Design review of a minibinder against a Klebsiella pneumoniae SIS domain-containing protein

Target sequence: MSIAHQNAHTIIRDILSKQHIERVWFVGCGGSLTGFWPGKYFLDCEAKKLAVGYVTSNEFVHATPNALGKNSVVILASQQGNTAETVEAARIARQKGAATIGLVYTPGTPLCEHSDYTIEYCWARYPETVDPTQQKAAYSLWLALEVLAQTEGYAV

Starting binder sequence: SAAEEFLRNLSDEELDEFERSLDDSFGGEFFSMFKGILYEFRKDNPELLLRFLRRFFEYAQEQGLFRSDSAVELFEEAIEELRRRLQ

Predicted structure:
């Protein structure tokens, strides 16, 4: 089991020990949101009940979804951890009771402060991948798989 | 399973051809995204990778993301080999 897989498994298990989850949100700006596309597409294709959102940070802040709440996991990315709308999206998500997972290249940043869990994605744990987009894509798919496996019994 | 073993044991030549087809087929963000999926999952969860590849292939064709016939052909051959081994 890769480190990325182990981190995703542990985080999702901990969330599900505390909350019933019906919805996943992928949130970010530009390339940070685009990098999550594999996880979003996987859930679109494979989930029978779990709902998925794929929303820019700006839209999430200024048109916050009514469905956001304690039944949500919100997954956000900001390379330097300080993208203003993404930090605000994380704060709003936590205020609404959602579990928040912040993916950052740079730890110890404002996004981390507003996330229940932090994943650092540009550490040299992936010698085959050095691109932040590669790591975000992989994490999006592992996180999506773990939520679906643990909420719907999805097996591969 | 045979499909999982095939993905784990792709030769250096097959990997090299996939990487070239990714460079030819996709813009920079999709190229990086797809490489991340391929490298992360081919050894650890090849059945998930296979399901994702089938759906992504359909999506990539619909969106016109492939830039060469050889890239399309390489993906189709790999997917078909996996399907045969699953039979």

All structures and effects on binding described here were computed by a model rather than measured.

1. The first candidate carried Y59->M in the binder's fourth helix, where the tyrosine lay against target W37 and Y41. The model judged it less likely to bind than the starting design, which was retained. The candidate could not be placed reliably on the target, so its contacts were unknown. A flexible methionine may have been a poor replacement for a broad, rigid tyrosine beside two aromatic rings.

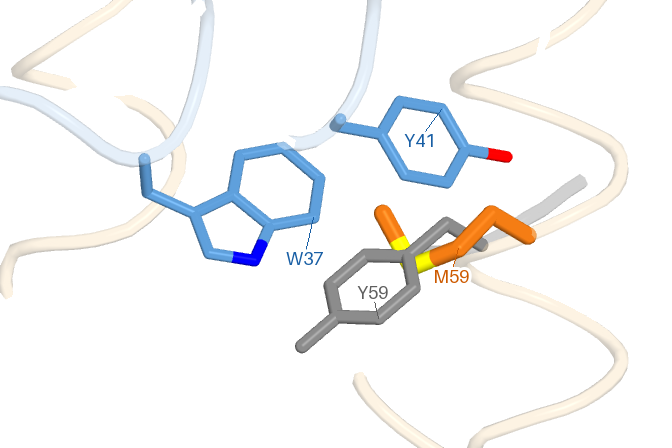
Y59->M beside target W37 and Y41, with the old side chain in gray, the new one in orange and target residues in blue. In every panel, a dashed line is a polar contact in that particular model; the description keeps to bonds found in a majority of the models.

2. Two substitutions in the binder's third helix came next, E29->Q and I37->F. E29 had only grazed target G31, T34 and T133, while I37 nestled among target P38, A137 and L141. Binding was predicted to be less likely, and neither change was kept. No dependable arrangement of the complex emerged. Phenylalanine may have been too bulky for that nonpolar patch, but its effect could not be separated from that of removing the charge at position 29.

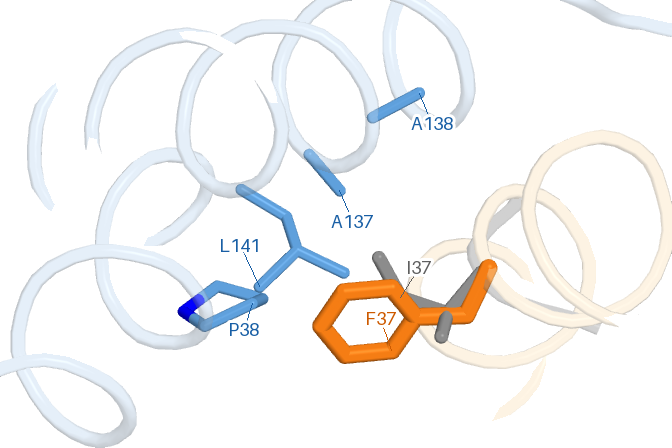
I37->F with target P38, A137, A138 and L141.

3. This candidate combined D44->E in the third helix with R55->H in the fourth. D44 had scarcely reached target M1 and S2. R55 had rested against target Y41 and C45, with a backbone hydrogen bond to Y41 and a salt bridge to target E46. By the model, the candidate was far more likely to bind, and it became the best design so far. E44 now lay against target M1, S2 and W142 and hydrogen-bonded to the S2 backbone. H55 stayed against Y41 and C45 and formed a hydrogen bond to E46, while binder L48 gained contact with target L141. Glutamate's extra methylene plausibly supplied the reach that aspartate lacked, and a compact histidine ring may have suited the surface beside Y41. Neither substitution was tested alone, so the gain belonged to the pair.

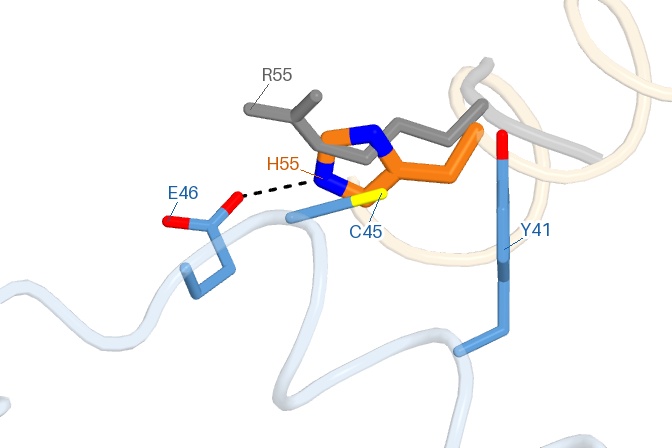
R55->H with target Y41, C45 and E46.

4. With E44 and H55 in place, Y59->A changed the binder tyrosine that met target W37 and Y41. This candidate came out far less likely to bind in the model and was set aside. A59 made no lasting contact with the target. A methyl group presumably could not span the gap, leaving part of the aromatic patch uncovered.

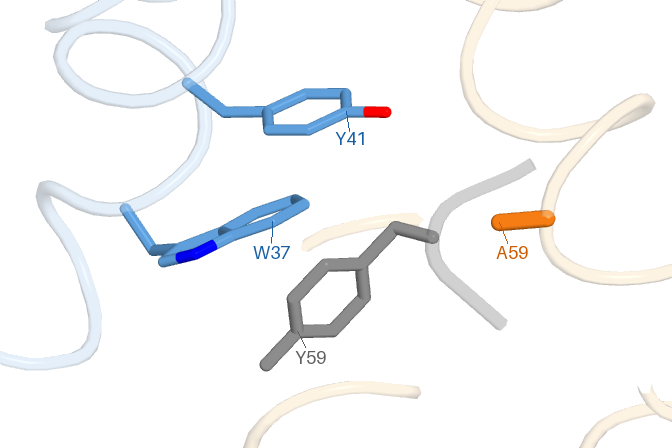
Y59->A with target W37 and Y41.

5. The substitution L48->F altered a fourth-helix leucine that touched target F42, L141, L145 and V156. The model rated binding far less likely than for the best design so far, and the leucine stayed. F48 still met F42, L141 and L145, but not V156. Binder F41 gained contact with target L145, whereas binder F30 lost target W37 and binder R51 lost target V156. Although phenylalanine matched the patch's nonpolar chemistry, its larger ring may have shifted the binder enough to loosen contacts elsewhere.

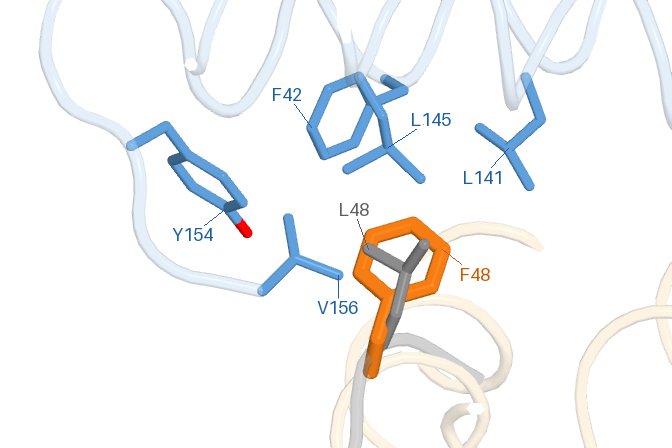
L48->F among target F42, L141, L145, Y154 and V156.

6. The same leucine, in contact with target F42, L141, L145 and V156, was next exchanged for its isomer by L48->I. The result was more likely to bind, according to the model, and became the best design so far, carrying E44, I48 and H55. I48 itself touched only target L145. Elsewhere, binder Y39, F41 and H55 gained contacts with target Q134, L145 and F42, respectively, while binder R51 lost target V156 and binder F52 lost target L141. The reduced contact at position 48 did not itself explain the gain. Isoleucine branches closer to the backbone, and that shape perhaps let its neighbors settle more favorably.

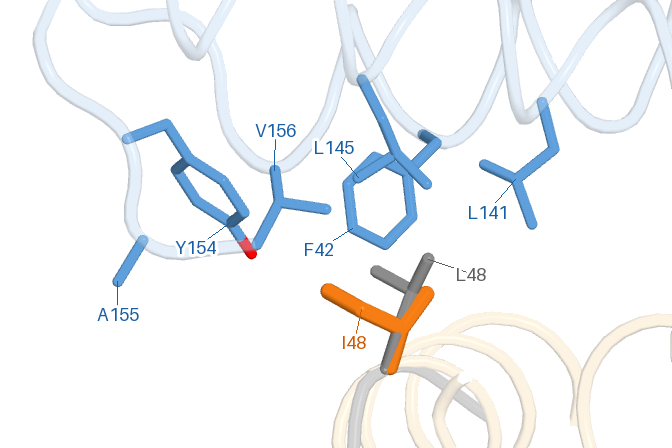
L48->I among target F42, L141, L145, Y154, A155 and V156.

7. In the third helix, M33->Q replaced a methionine surrounded by target T34, G35, W37, P38 and A137. The predicted likelihood of binding fell, and the substitution was dropped. Q33 hydrogen-bonded to the T34 backbone and still touched P38 and A137, but no longer G35 or W37. Binder K35 also replaced Y39 against target Q134. Glutamine is about as long as methionine, so the likely cost was putting a polar amide in a largely nonpolar site, which the new hydrogen bond apparently did not repay.

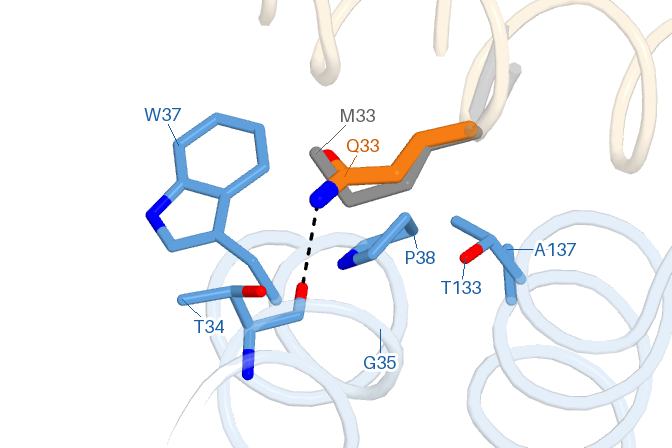
M33->Q with target T34, G35, W37, P38, T133 and A137.

8. The substitution E19->M lay in the binder's second helix, at a position with no consistent target contact. The model found this candidate less likely to bind, so E19 remained. M19 did not engage the target either. Binder R51 lost its hydrogen bond to the backbone of target A155, and binder K35 took over from Y39 at target Q134. No direct contact accounted for the outcome, though losing a charge may have affected the binder's own structure.

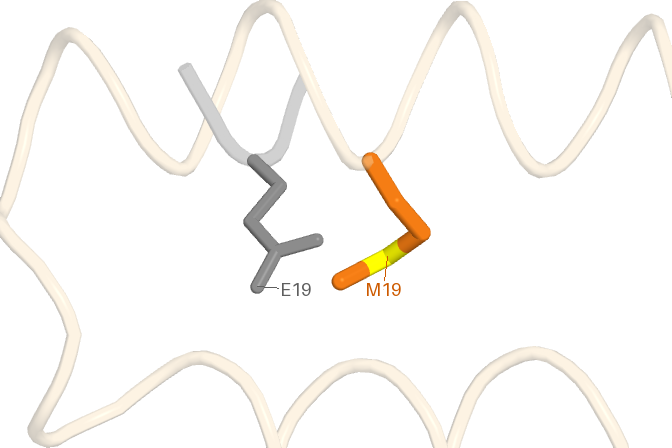
E19->M with the old binder overlaid on the new pose and no target residue near enough to draw.

9. Binder Y39, in the third helix, leaned on target Q134 before the substitution Y39->W. With tryptophan there, binding was less likely by the model, and the change was not adopted. W39 found no stable partner on the target. Binder E29 gained a hydrogen bond to target T34, but the one from binder R51 to target A155 disappeared. The larger indole probably could not take up the tyrosine's place against Q134.

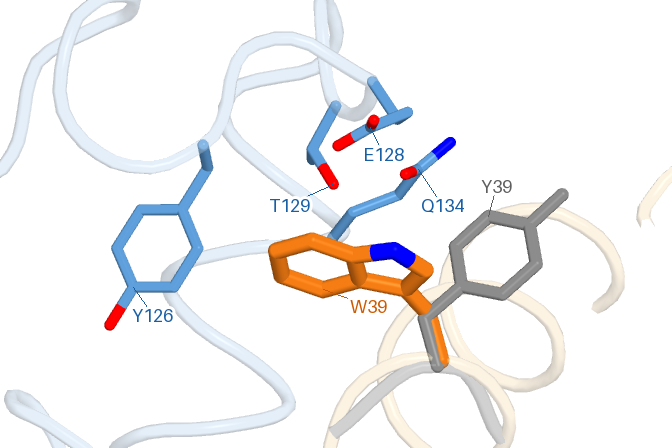
Y39->W with target Y126, E128, T129 and Q134.

10. The next candidate, Y59->L, put a branched nonpolar side chain where the binder tyrosine touched target W37 and Y41. It was computed to be less likely to bind than the best design so far and went no further. L59 retained both partners. Other contacts rearranged: target F42 met binder I48 instead of H55, which gained a backbone hydrogen bond to target Y41, and binder R51 lost its bond to target A155. Simply reaching the two rings seemed insufficient, perhaps because leucine lacks tyrosine's flat face and polar tip.

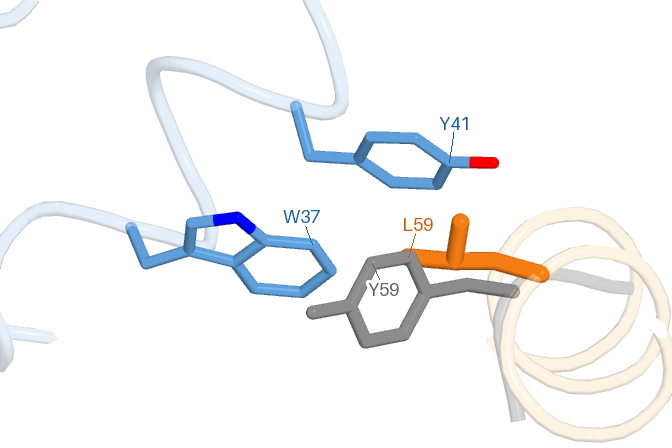
Y59->L with target W37 and Y41.

11. The neighboring substitutions S32->R and M33->Q were made together. S32 had hydrogen-bonded to target D131 and touched T133, while M33 had filled the site formed by target T34, G35, W37, P38 and A137. The model considered the pair less likely to bind, and both were discarded. R32 made only a backbone hydrogen bond to target Q134, which Q33 merely brushed. Binder F34 moved onto target W37 and P38 as binder F30 lost W37, suggesting that this stretch of helix had shifted. Since M33->Q was already unfavorable alone, the arginine's share of the decline was unclear.

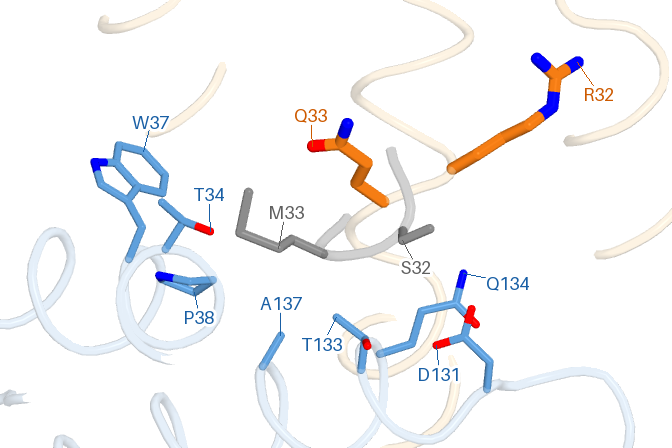
S32->R and M33->Q with target T34, W37, P38, D131, T133, Q134 and A137.

12. The substitution Y59->F removed just the hydroxyl from the binder ring lying against target W37 and Y41. Binding became less likely in the prediction, and tyrosine was retained. F59 touched the same two residues. Among the shifts elsewhere, binder E44 gained a hydrogen bond to target H5 and binder R51 lost its bond to target A155. The comparison suggested that the hydroxyl mattered, perhaps through added reach or polarity, although no hydrogen bond from it to the target had been seen.

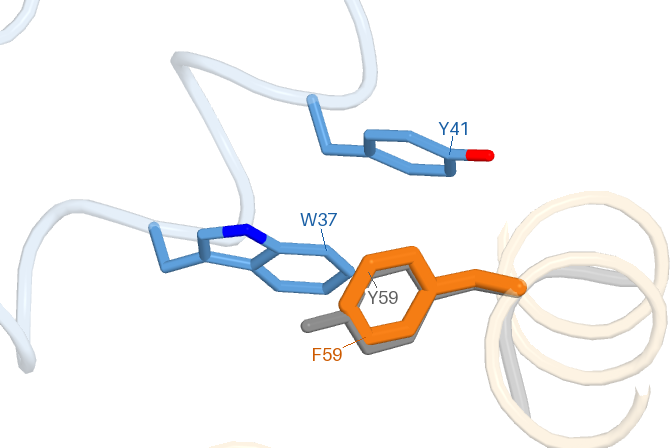
Y59->F with target W37 and Y41.

13. This candidate paired K35->Q with Y39->W in the third helix. K35 had made only glancing contact with target Q134, on which Y39 rested. By the model it was about as likely to bind as the best design so far, which stayed unchanged. Q35 lay against Q134 and hydrogen-bonded to it, while W39 reached target P127. Target T34 gained a hydrogen bond from binder E29 but lost contact with binder M33. Because Y39->W alone had been unfavorable, K35->Q appeared to compensate, possibly by restoring a hold on Q134. Its value beside the original tyrosine was not tested.

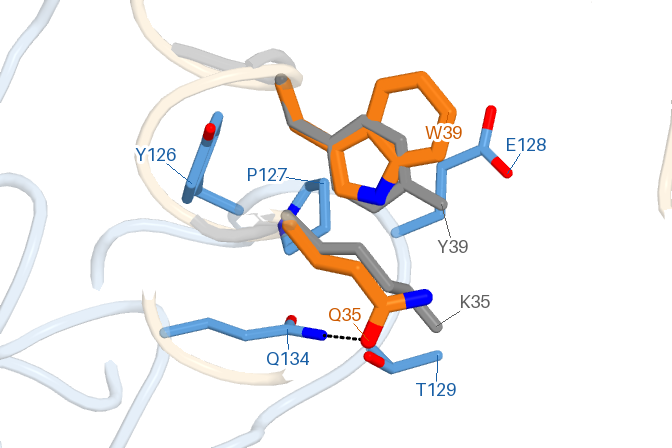
K35->Q and Y39->W with target Y126, P127, E128, T129 and Q134.

14. The substitution E44->K reversed the charge of the binder residue that touched target M1, S2 and W142 and hydrogen-bonded to the S2 backbone. The model saw this candidate as less likely to bind, and glutamate was kept. K44 had no persistent target contact, although binder N45 now touched W142. A carboxylate can accept a hydrogen bond from a backbone amide and lysine's ammonium group cannot, which may explain the preference at this end of the target chain.

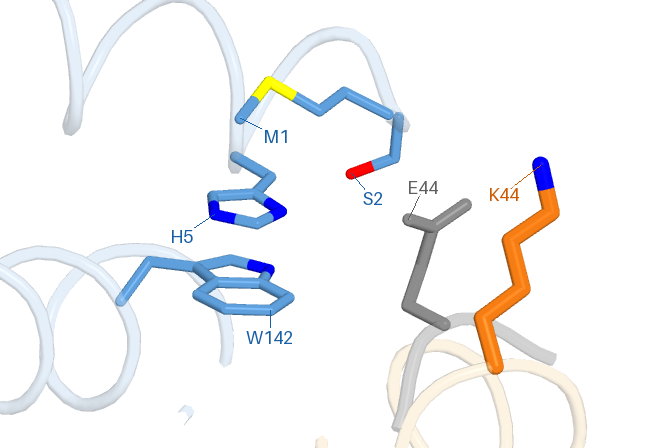
E44->K with target M1, S2, H5 and W142.

15. Here M33->Q was combined with Y59->L. The methionine had contacted target T34, G35, W37, P38 and A137, and the tyrosine target W37 and Y41. Together the substitutions left the design far less likely to bind in the model, and neither was carried forward. L59 still met both rings, but Q33 only skimmed target Q134. Binder Y39 lost Q134, and binder R51 lost its hydrogen bond to target A155. Each substitution had been unfavorable alone, and their costs seemed to accumulate, plausibly because both disturbed the packing around W37.

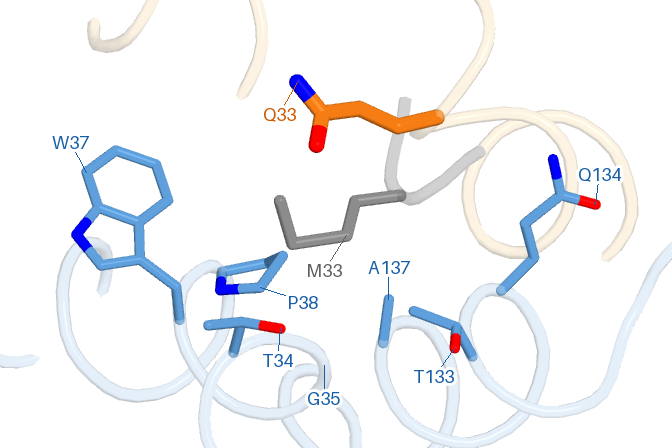
M33->Q with target T34, G35, W37, P38, T133, Q134 and A137.

16. In the second helix, S21->F replaced a small polar residue that had no regular contact with the target. The candidate was less likely to bind, by the model, and serine remained. F21 likewise stayed off the target. Binder E29 gained a hydrogen bond to target T34, binder K35 replaced Y39 at target Q134, and binder R51 lost its bond to target A155. These shifts gave no clear explanation, though a bulky ring might have perturbed the binder's fold.

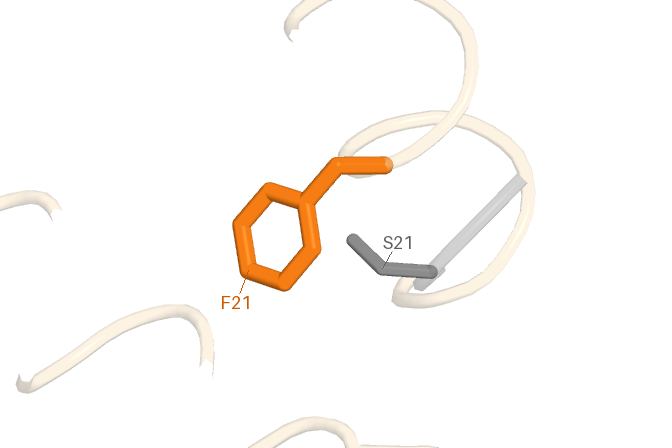
S21->F with the old binder overlaid on the new pose and no target residue close enough to show.

The best design overall was candidate 6, carrying D44->E, L48->I and R55->H. The model rated it far more likely to bind than the starting design and was confident in its interface.

Final binder sequence: SAAEEFLRNLSDEELDEFERSLDDSFGGEFFSMFKGILYEFRKENPEILLRFLRHFFEYAQEQGLFRSDSAVELFEEAIEELRRRLQ

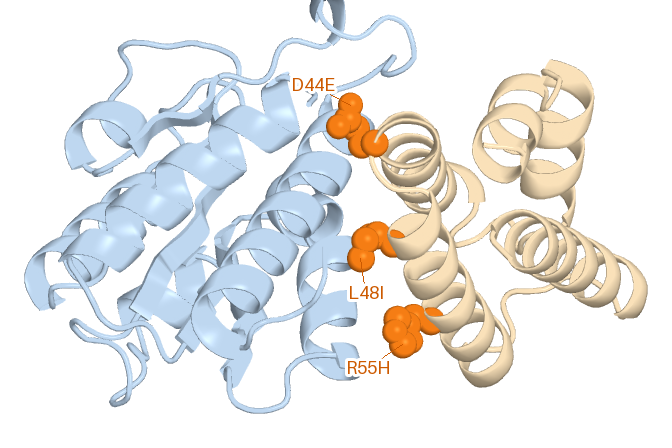
The whole final complex, with the target in pale blue, the binder in pale orange and side chains that differ from the start as orange spheres.

The predictions favored a largely nonpolar face built from the binder's third and fourth helices. Binder F30, M33, I37 and F52 covered the region around target W37, P38 and A137, with methionine preferred to glutamine at position 33. Against target W37 and Y41, tyrosine at binder position 59 outperformed methionine, alanine, leucine and even phenylalanine. Binder F41 covered target L141, W142 and L145, and nearby position 48 did best with a medium-sized aliphatic side chain, isoleucine ahead of leucine.

Around that face, the predictions favored polar groups able to reach hydrogen-bond partners. Binder E44, at the backbone of target S2, and binder H55, at target E46, together gave the largest predicted gain. The final model also linked binder S32 to target D131, binder E40 to target S2 and W142, and binder R51 to target Y154 and A155, though none of these was varied alone. The changes to avoid, by the model, were replacing binder Y59 or introducing glutamine at 33, phenylalanine at 48, lysine at 44 or tryptophan alone at 39. Nonpolar substitutions at binder positions 19 and 21, off the interface, were also disfavored.